Student: The target is SsrA-binding protein from Leptospiraceae: MANKKEEPGHSPLVNKKAKFNFELVSFIEAGIVLSGSEVKSLREKKGNLTDAFAKIKNGEVFLENFSITPYKNGGYVNHPEIRPRKLLLHKKEIEKLERQVKEKGLVLVATKVYFKNNLRVKVEIAVGKPKKIHDKRDDMQKKDAQQEIARALKSSNRYE

The starting minibinder is: DEEEEEEEEEEEEEREDPEDEEEFQRIVQRLFKRLMRRINRVDRRAEEDPDPRDRRLQERYRRRKRRLYRRFLRRLQRLRRRLARNQ

The two are predicted to dock like this:
Amino acid sequence: MANKKEEPGHSPLVNKKAKFNFELVSFIEAGIVLSGSEVKSLREKKGNLTDAFAKIKNGEVFLENFSITPYKNGGYVNHPEIRPRKLLLHKKEIEKLERQVKEKGLVLVATKVYFKNNLRVKVEIAVGKPKKIHDKRDDMQKKDAQQEIARALKSSNRYE
Amino acid sequence: DEEEEEEEEEEEEEREDPEDEEEFQRIVQRLFKRLMRRINRVDRRAEEDPDPRDRRLQERYRRRKRRLYRRFLRRLQRLRRRLARNQ
């Protein structure tokens, strides 16, 4: 497996809640319409995808609840932290997504946001359905074990 | 806004204990469709507001959509826990 060189300081913003709640399929890379202040804030990794989802309206796809912290040095020209942001996809991709959502009642979620080639912001979106129950059970057992280990470590520290 | 909250509460009172995965999936699909209707209603109100350039009012509409989505995720989690208890 060849290692890809990663550029410093531009690791993606990841939506961990989406992967926890949904079985994700049909991943698509999209562009996103951003202001200059929004791009600057994202270069500082000041964005949050935790509550983000995508919505189709009139043949267009919009990213909702993507939080981008206002840019500190933006002065009076700045952006609202949360606003609908248009995603850029090919028409065929939008039509496919619309059919999947309409016919099967599936969510559209943003899974990650990143700078492609250190230039353009891209958003990965996916079609999601609720995870099957036994998959969630395994995840919860793992979290419980991790919490148990953390509690034990905390108790040991008290004796210092 | 109160009517929307009352409608949502009424549907929560009809919360079911899903007996299997298929029933769980159908309930979640119904909840998601209602979520999208409510999101679209918020967007319509934002477009019809007498001063759509009012930044504070438009921010209120955006926060409402965020709360609706968070509510949907919490309901999903509650339903999942109920299904797990029934098995």
């Amino acid at each position: 497996m060849a290692n890809k060189k990663e550029e410093p300081g531009h690791s993606p913003l990841v939506n961990k809640k989406a992967k926890f709640n949904f079985e994700l399929v049909s991943f698509i890379e999209a562009g996103i319409v951003l202001s200059g202040s929004e791009v600057k804030s994202l270069r500082e990794k000041k964005g949050n995808l935790t509550d983000a989802f995508a919505k189709i309206k009139n043949g267009e796809v919009f990213l909702e609840n993507f939080s981008i912290t206002p840019y500190k040095n933006g002065g009076y020209v700045n952006h609202p932290e949360i606003r609908p942001r248009k995603l850029l996809l090919h028409k065929k991709e939008i039509e496919k997504l619309e059919r999947q959502v309409k016919e099967k009642g599936l969510v559209l979620v943003a899974t990650k946001v990143y700078f492609k080639n250190n230039l353009r912001v891209k958003v990965e979106i996916a079609v999601g359905k609720p995870k099957k129950i036994h998959d969630k059970r395994d995840d919860m057992q793992k979290k419980d074990a991790q919490q148990e280990i953390a509690r034990a470590l905390k108790s040991s520290n008290r004796y210092e | 806004d109160e009517e929307e909250e009352e409608e949502e509460e009424e549907e929560e009172e009809e919360r079911e204990d899903p007996e299997d995965e298929e029933e769980f999936q159908r309930i979640v699909q119904r909840l998601f469709k209602r979520l999208m209707r409510r999101i679209n209603r918020v967007d319509r109100r934002a477009e019809e507001d007498p001063d759509p350039r009012d930044r504070r009012l438009q921010e209120r509409y955006r926060r409402r959509k965020r709360r609706l989505y968070r509510r949907f995720l919490r309901r999903l989690q509650r339903l999942r826990r109920r299904l797990a208890r029934n098995q």

Tutor: Every structure and outcome we discuss is a model's prediction, not an experimental measurement.

Student: Does combining F24Y, Q25L and Y69F make the binder stick better?

Tutor: No, predicted binding is worse. In the binder's second helix, Y24 trades the target's P130 for I133, and L25 cannot make glutamine's hydrogen bond to the P130 backbone. In the third helix, F69 keeps tyrosine's contacts with the target's D51 and F53. The lost bond may matter, but no substitution is isolated. The starting design remains the baseline.

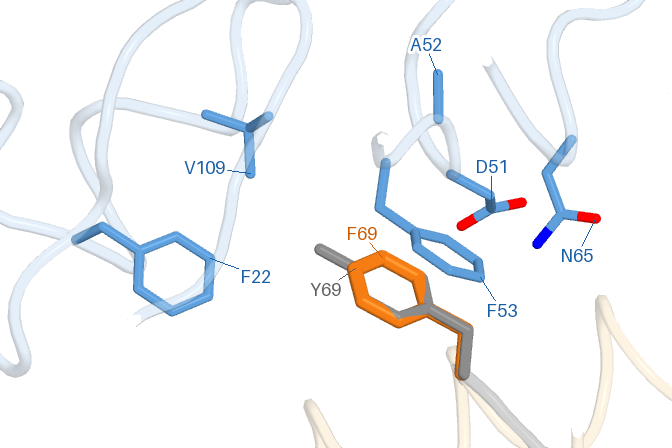
Y69F near the target's D51 and F53, with the old side chain gray, the new one orange and target residues blue. Here and below, any dashes link polar atoms that lie close in one sampled model; some don't hold up in repeat predictions, and the text doesn't count them.

Student: Do R62W, Y69F and Q77E together raise, lower or preserve binding?

Tutor: They raise it in the prediction. In the third helix, W62 loses arginine's hydrogen bond to the target's I82 backbone but covers P80, I82, R83 and now P84. A broad ring plausibly suits this proline-rich loop. F69 keeps its partners, while E77 gives up a hydrogen bond to the target's N21. The credit is shared, and all three enter the baseline.

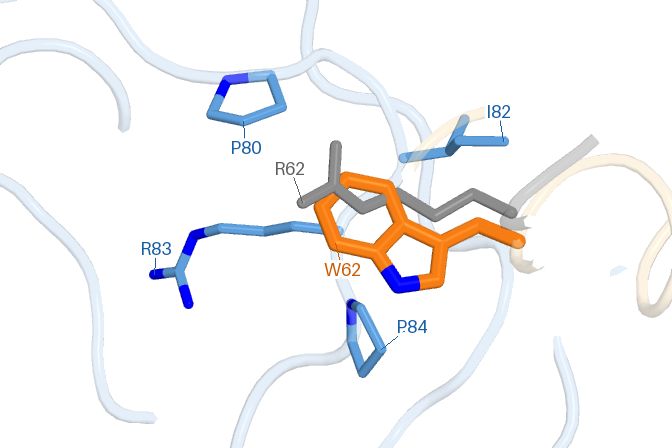
R62W beside the target's P80, I82, R83 and P84.

Student: Does combining K33N, W62R and L73F help or hurt?

Tutor: It hurts predicted binding badly. In the baseline, K33 has no stable partner, W62 covers the target's P80 loop, and L73 rests on the target's N21 and F22. The mutant has no reliable placement, so I cannot describe new contacts. Losing tryptophan's surface or crowding position 73 could contribute.

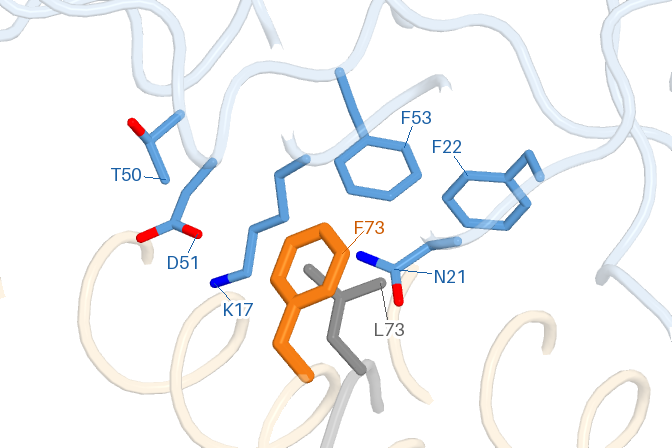
L73F near the target's N21, F22 and F53.

Student: Do E21D, F32K and F69V improve binding?

Tutor: No, it is predicted to be much worse. The original side chains lie against the target: E21 on K132, F32 on G105 and V107, and F69 on D51 and F53. Again the new pose is uncertain. Putting a charge on a nonpolar patch and shrinking an aromatic contact are both plausible costs.

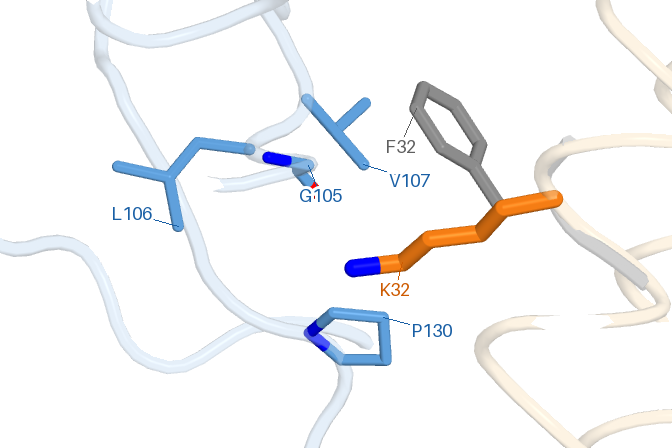
F32K laid onto the baseline pose, near the target's G105, L106, V107 and P130.

Student: What does R66F alone do to binding?

Tutor: It lowers modelled binding. R66, in the third helix, leans on the target's N65. Phenylalanine keeps that contact, adds a hydrogen bond to N65 through its backbone, and reaches the target's D51. The added contacts do not explain the decline, though a nonpolar ring may suit these polar neighbours poorly.

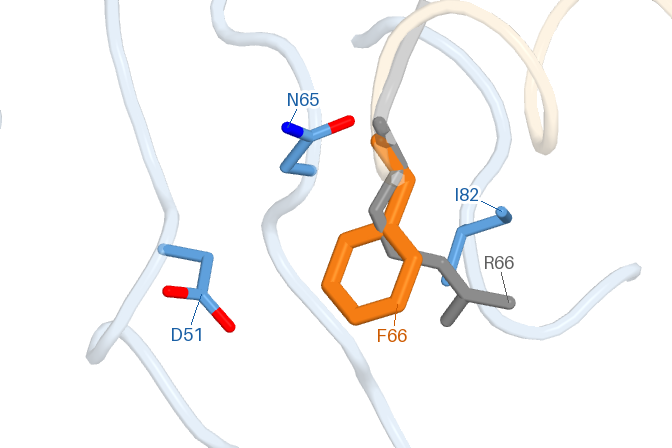
R66F beside the target's D51, N65 and I82.

Student: Does F24Y on its own help or hurt?

Tutor: Neither, according to the model. Both rings only graze the target's K131, so the added hydroxyl finds no clear job. Elsewhere, the binder's R80 gains a hydrogen bond to the target's F20 backbone. The baseline keeps F24.

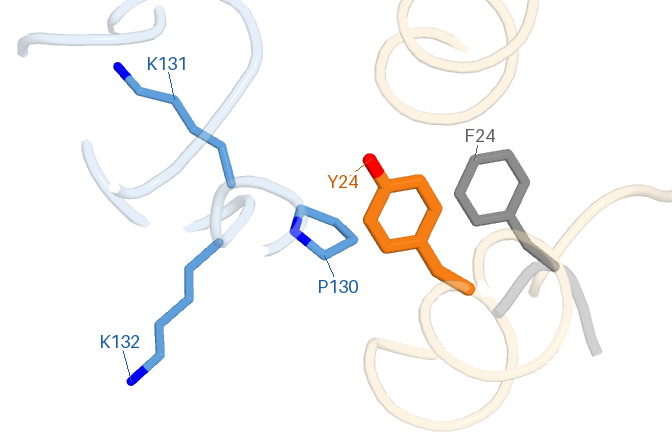
F24Y near the target's P130, K131 and K132.

Student: Does E59F make the binder hold more tightly?

Tutor: No, the predicted hold weakens. E59, in the third helix, only brushes the target's P80, whereas phenylalanine lies against both P80 and I82. That looks like a sensible nonpolar match, so the contacts leave this result unexplained.

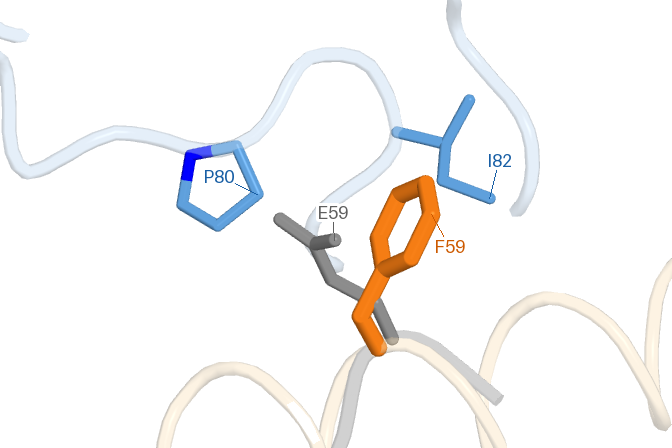
E59F beside the target's P80 and I82.

Student: Does E47P raise, lower or preserve binding?

Tutor: It roughly preserves computed binding. E47, in the second helix, forms a salt bridge with the target's K57, and proline has no lasting target contact. I infer that this bridge contributes little, although the baseline retains it.

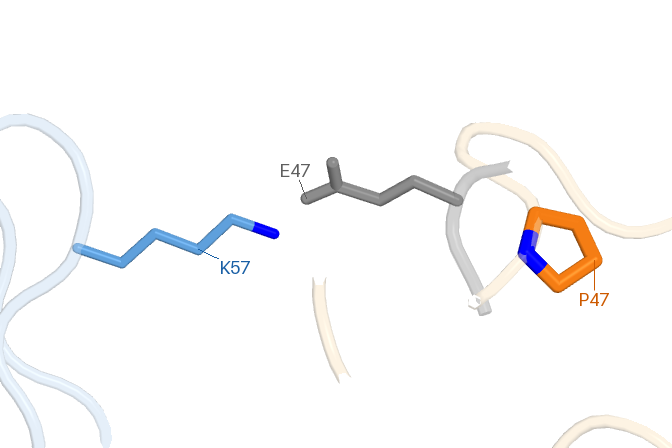
E47P near the target's K57.

Student: Does pairing F32M with N40D help or hurt?

Tutor: It helps in the prediction. Both sit in the second helix. Where F32 touches the target's G105 and V107, flexible methionine reaches L106, V107 and P130. D40 turns asparagine's hydrogen bond with the target's K55 into a salt bridge. Either nonpolar fit or charge pairing could account for the gain, and both substitutions join the baseline.

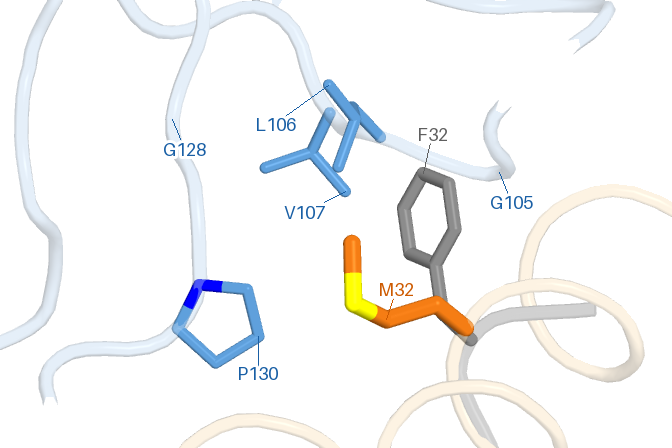
F32M near the target's G105, L106, V107 and P130.

Student: Do E21D, M36I and F69V strengthen binding?

Tutor: No, modelled binding is far weaker. E21 rests on the target's K132, but the shorter aspartate only skims K132 and I133. Position 36 stays marginal, brushing the target's L106 instead of V107. V69 keeps the target's F53 but loses D51, and the binder's K65 stops packing against the target's E64. E21D and F69V now appear together in two large declines, so reach may matter at either position.

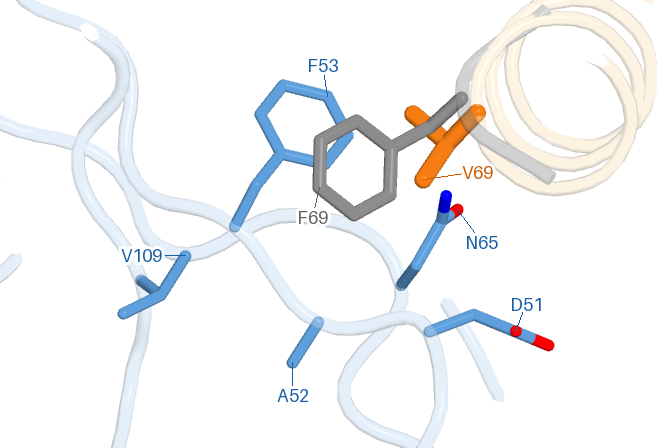
F69V near the target's D51 and F53.

Student: Where do V28A, M32Y and D40N leave binding?

Tutor: Predicted binding stays about level. A28 still meets the target's P130, Y32 keeps L106 and V107 but loses P130, and N40 returns to a hydrogen bond with the target's K55. New hydrogen bonds from the binder's Q25 and R80 to the target's backbone at P130 and K131 may compensate. Neither M32 nor D40 seems indispensable, but the baseline is unchanged.

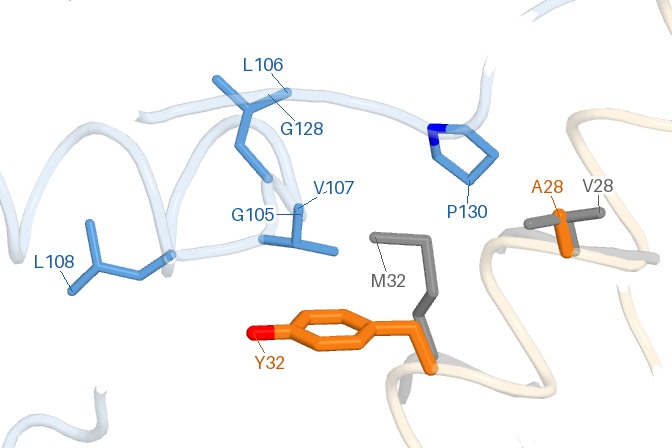
M32Y and V28A near the target's L106, V107 and P130.

Student: On the present baseline, does F24Y help or hurt?

Tutor: It helps, the model predicts. F24 only grazes the target's K131, but tyrosine now settles against I133. The binder's L76 also gains the target's F22, while its R80 loses contact with N21. The same substitution is neutral before M32 and D40 arrive, suggesting that its value depends on how the helix sits. Y24 is carried forward.

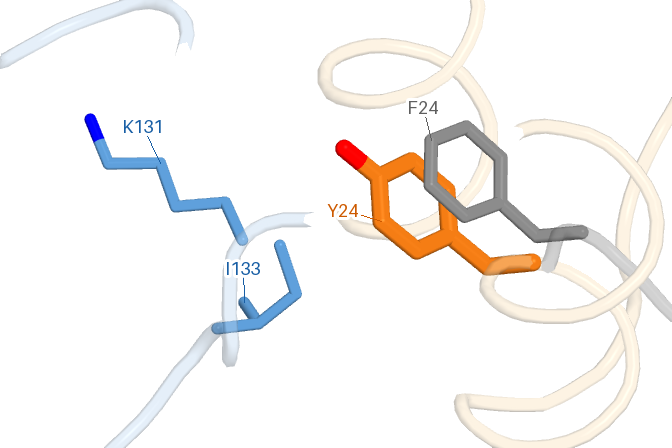
F24Y beside the target's K131 and I133.

Student: Do Y24Q, R66N and R70K make the binder stick better?

Tutor: No, predicted binding falls sharply. Q24 still touches the target's I133, but without an aromatic face. N66 adds a hydrogen bond to the target's N65. K70 stays against the target's D51 yet loses arginine's salt bridge, despite keeping the charge. The binder's Q29 and K33 also let go of the target's K104 and G105. Any of these losses could contribute.

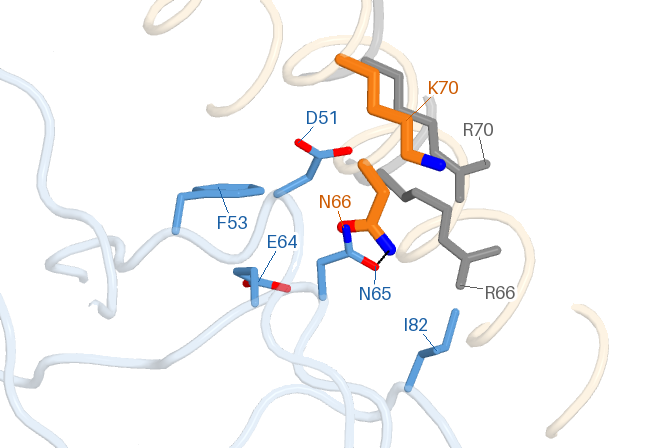
R66N and R70K near the target's D51, N65 and I82.

Student: Do E59R and R66F raise, lower or preserve binding?

Tutor: They lower it in the model. R59, like glutamate, hardly reaches the target's P80. F66 extends arginine's contact with the target's N65 to D51 and I82. This echoes R66F alone: touching more of the target need not be an improvement.

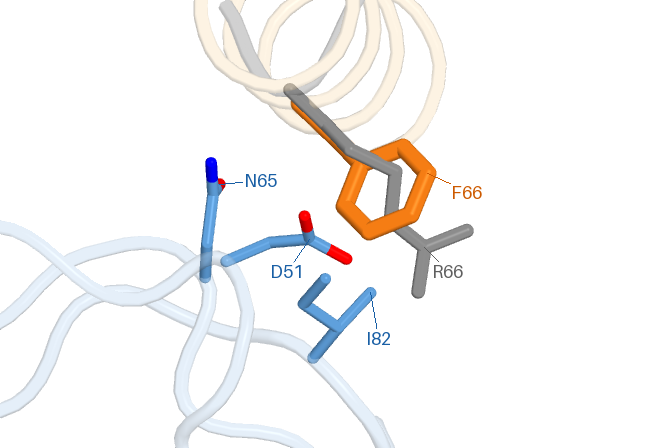
R66F near the target's D51, N65 and I82.

Student: Does combining Q25S, E59I and R80K help or hurt?

Tutor: Neither, as predicted binding changes little. S25 loses glutamine's hydrogen bond to the target's K131 backbone, while I59 makes fuller contact with the target's P80. The binder's K80 leaves the target's I133 but keeps F20 and hydrogen-bonds to its backbone. Gains and losses may cancel, and none of these substitutions is kept.

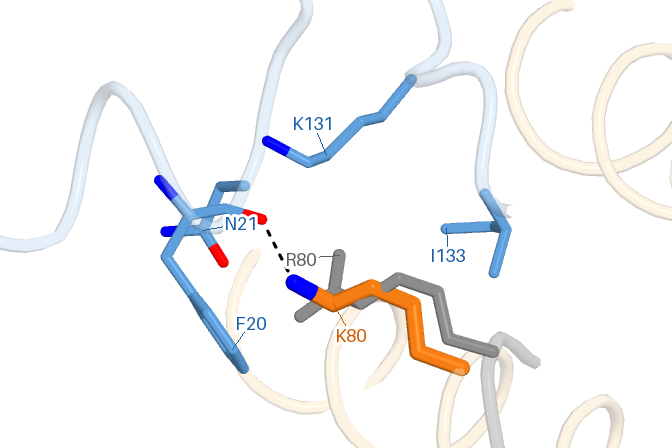
R80K near the target's F20, N21 and I133.

Student: Do K33R, R55A and R70E tighten binding?

Tutor: No, they are expected to weaken it. R33 only brushes the target's G105, where lysine rests more fully, and A55 loses arginine's contact with the target's P80. E70 replaces a salt bridge to the target's D51 with two nearby negative charges. Repulsion is a likely cost, though it is not isolated here.

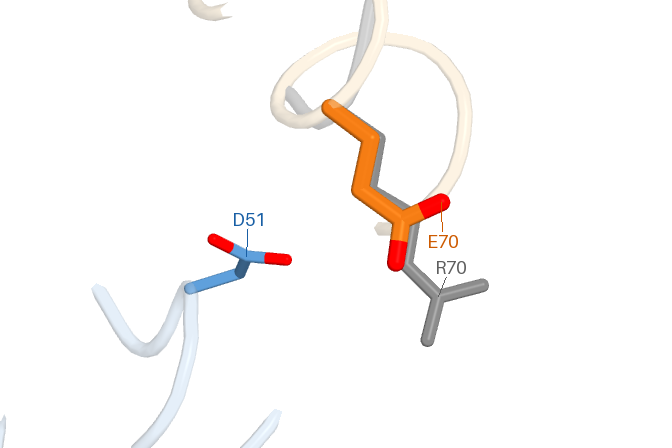
R70E beside the target's D51.

Student: Which design is best overall?

Tutor: The baseline carrying F24Y, F32M, N40D, R62W, Y69F and Q77E. It is predicted to bind far better than the start, with a confidently modelled interface.

Its sequence is: DEEEEEEEEEEEEEREDPEDEEEYQRIVQRLMKRLMRRIDRVDRRAEEDPDPRDRRLQERYWRRKRRLFRRFLRRLERLRRRLARNQ

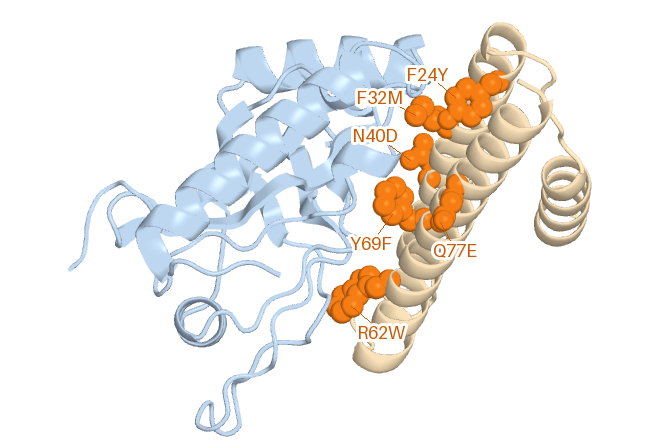
The final complex, with the target pale blue, the binder pale orange and side chains that differ from the start as orange spheres.

Student: What does this target want from a binder?

Tutor: The predictions favor nonpolar contacts along two helices, supported by charge pairs. On the binder's second helix, that means tyrosine at 24 against the target's I133, and a sizeable uncharged side chain such as methionine at 32 against L106, V107 and P130. Aspartate at 40 pairs with the target's K55, though asparagine appears workable.

On the third helix, they favor tryptophan at 62 over the target's P80 to P84 loop, an aromatic ring at 69 against F53, and leucine at 73 against F22. Arginine is preferred at 66, beside the target's N65, and at 70, where it bridges to D51. Binder positions 25, 28, 47 and 80 seem more tolerant.

The predictions argue against phenylalanine at binder positions 59 and 66, even though it adds contacts. Less certainly, because these substitutions come in groups, they disfavor lysine at 32, shortening 21 and 69 together, and a negative charge at 70 facing the target's D51.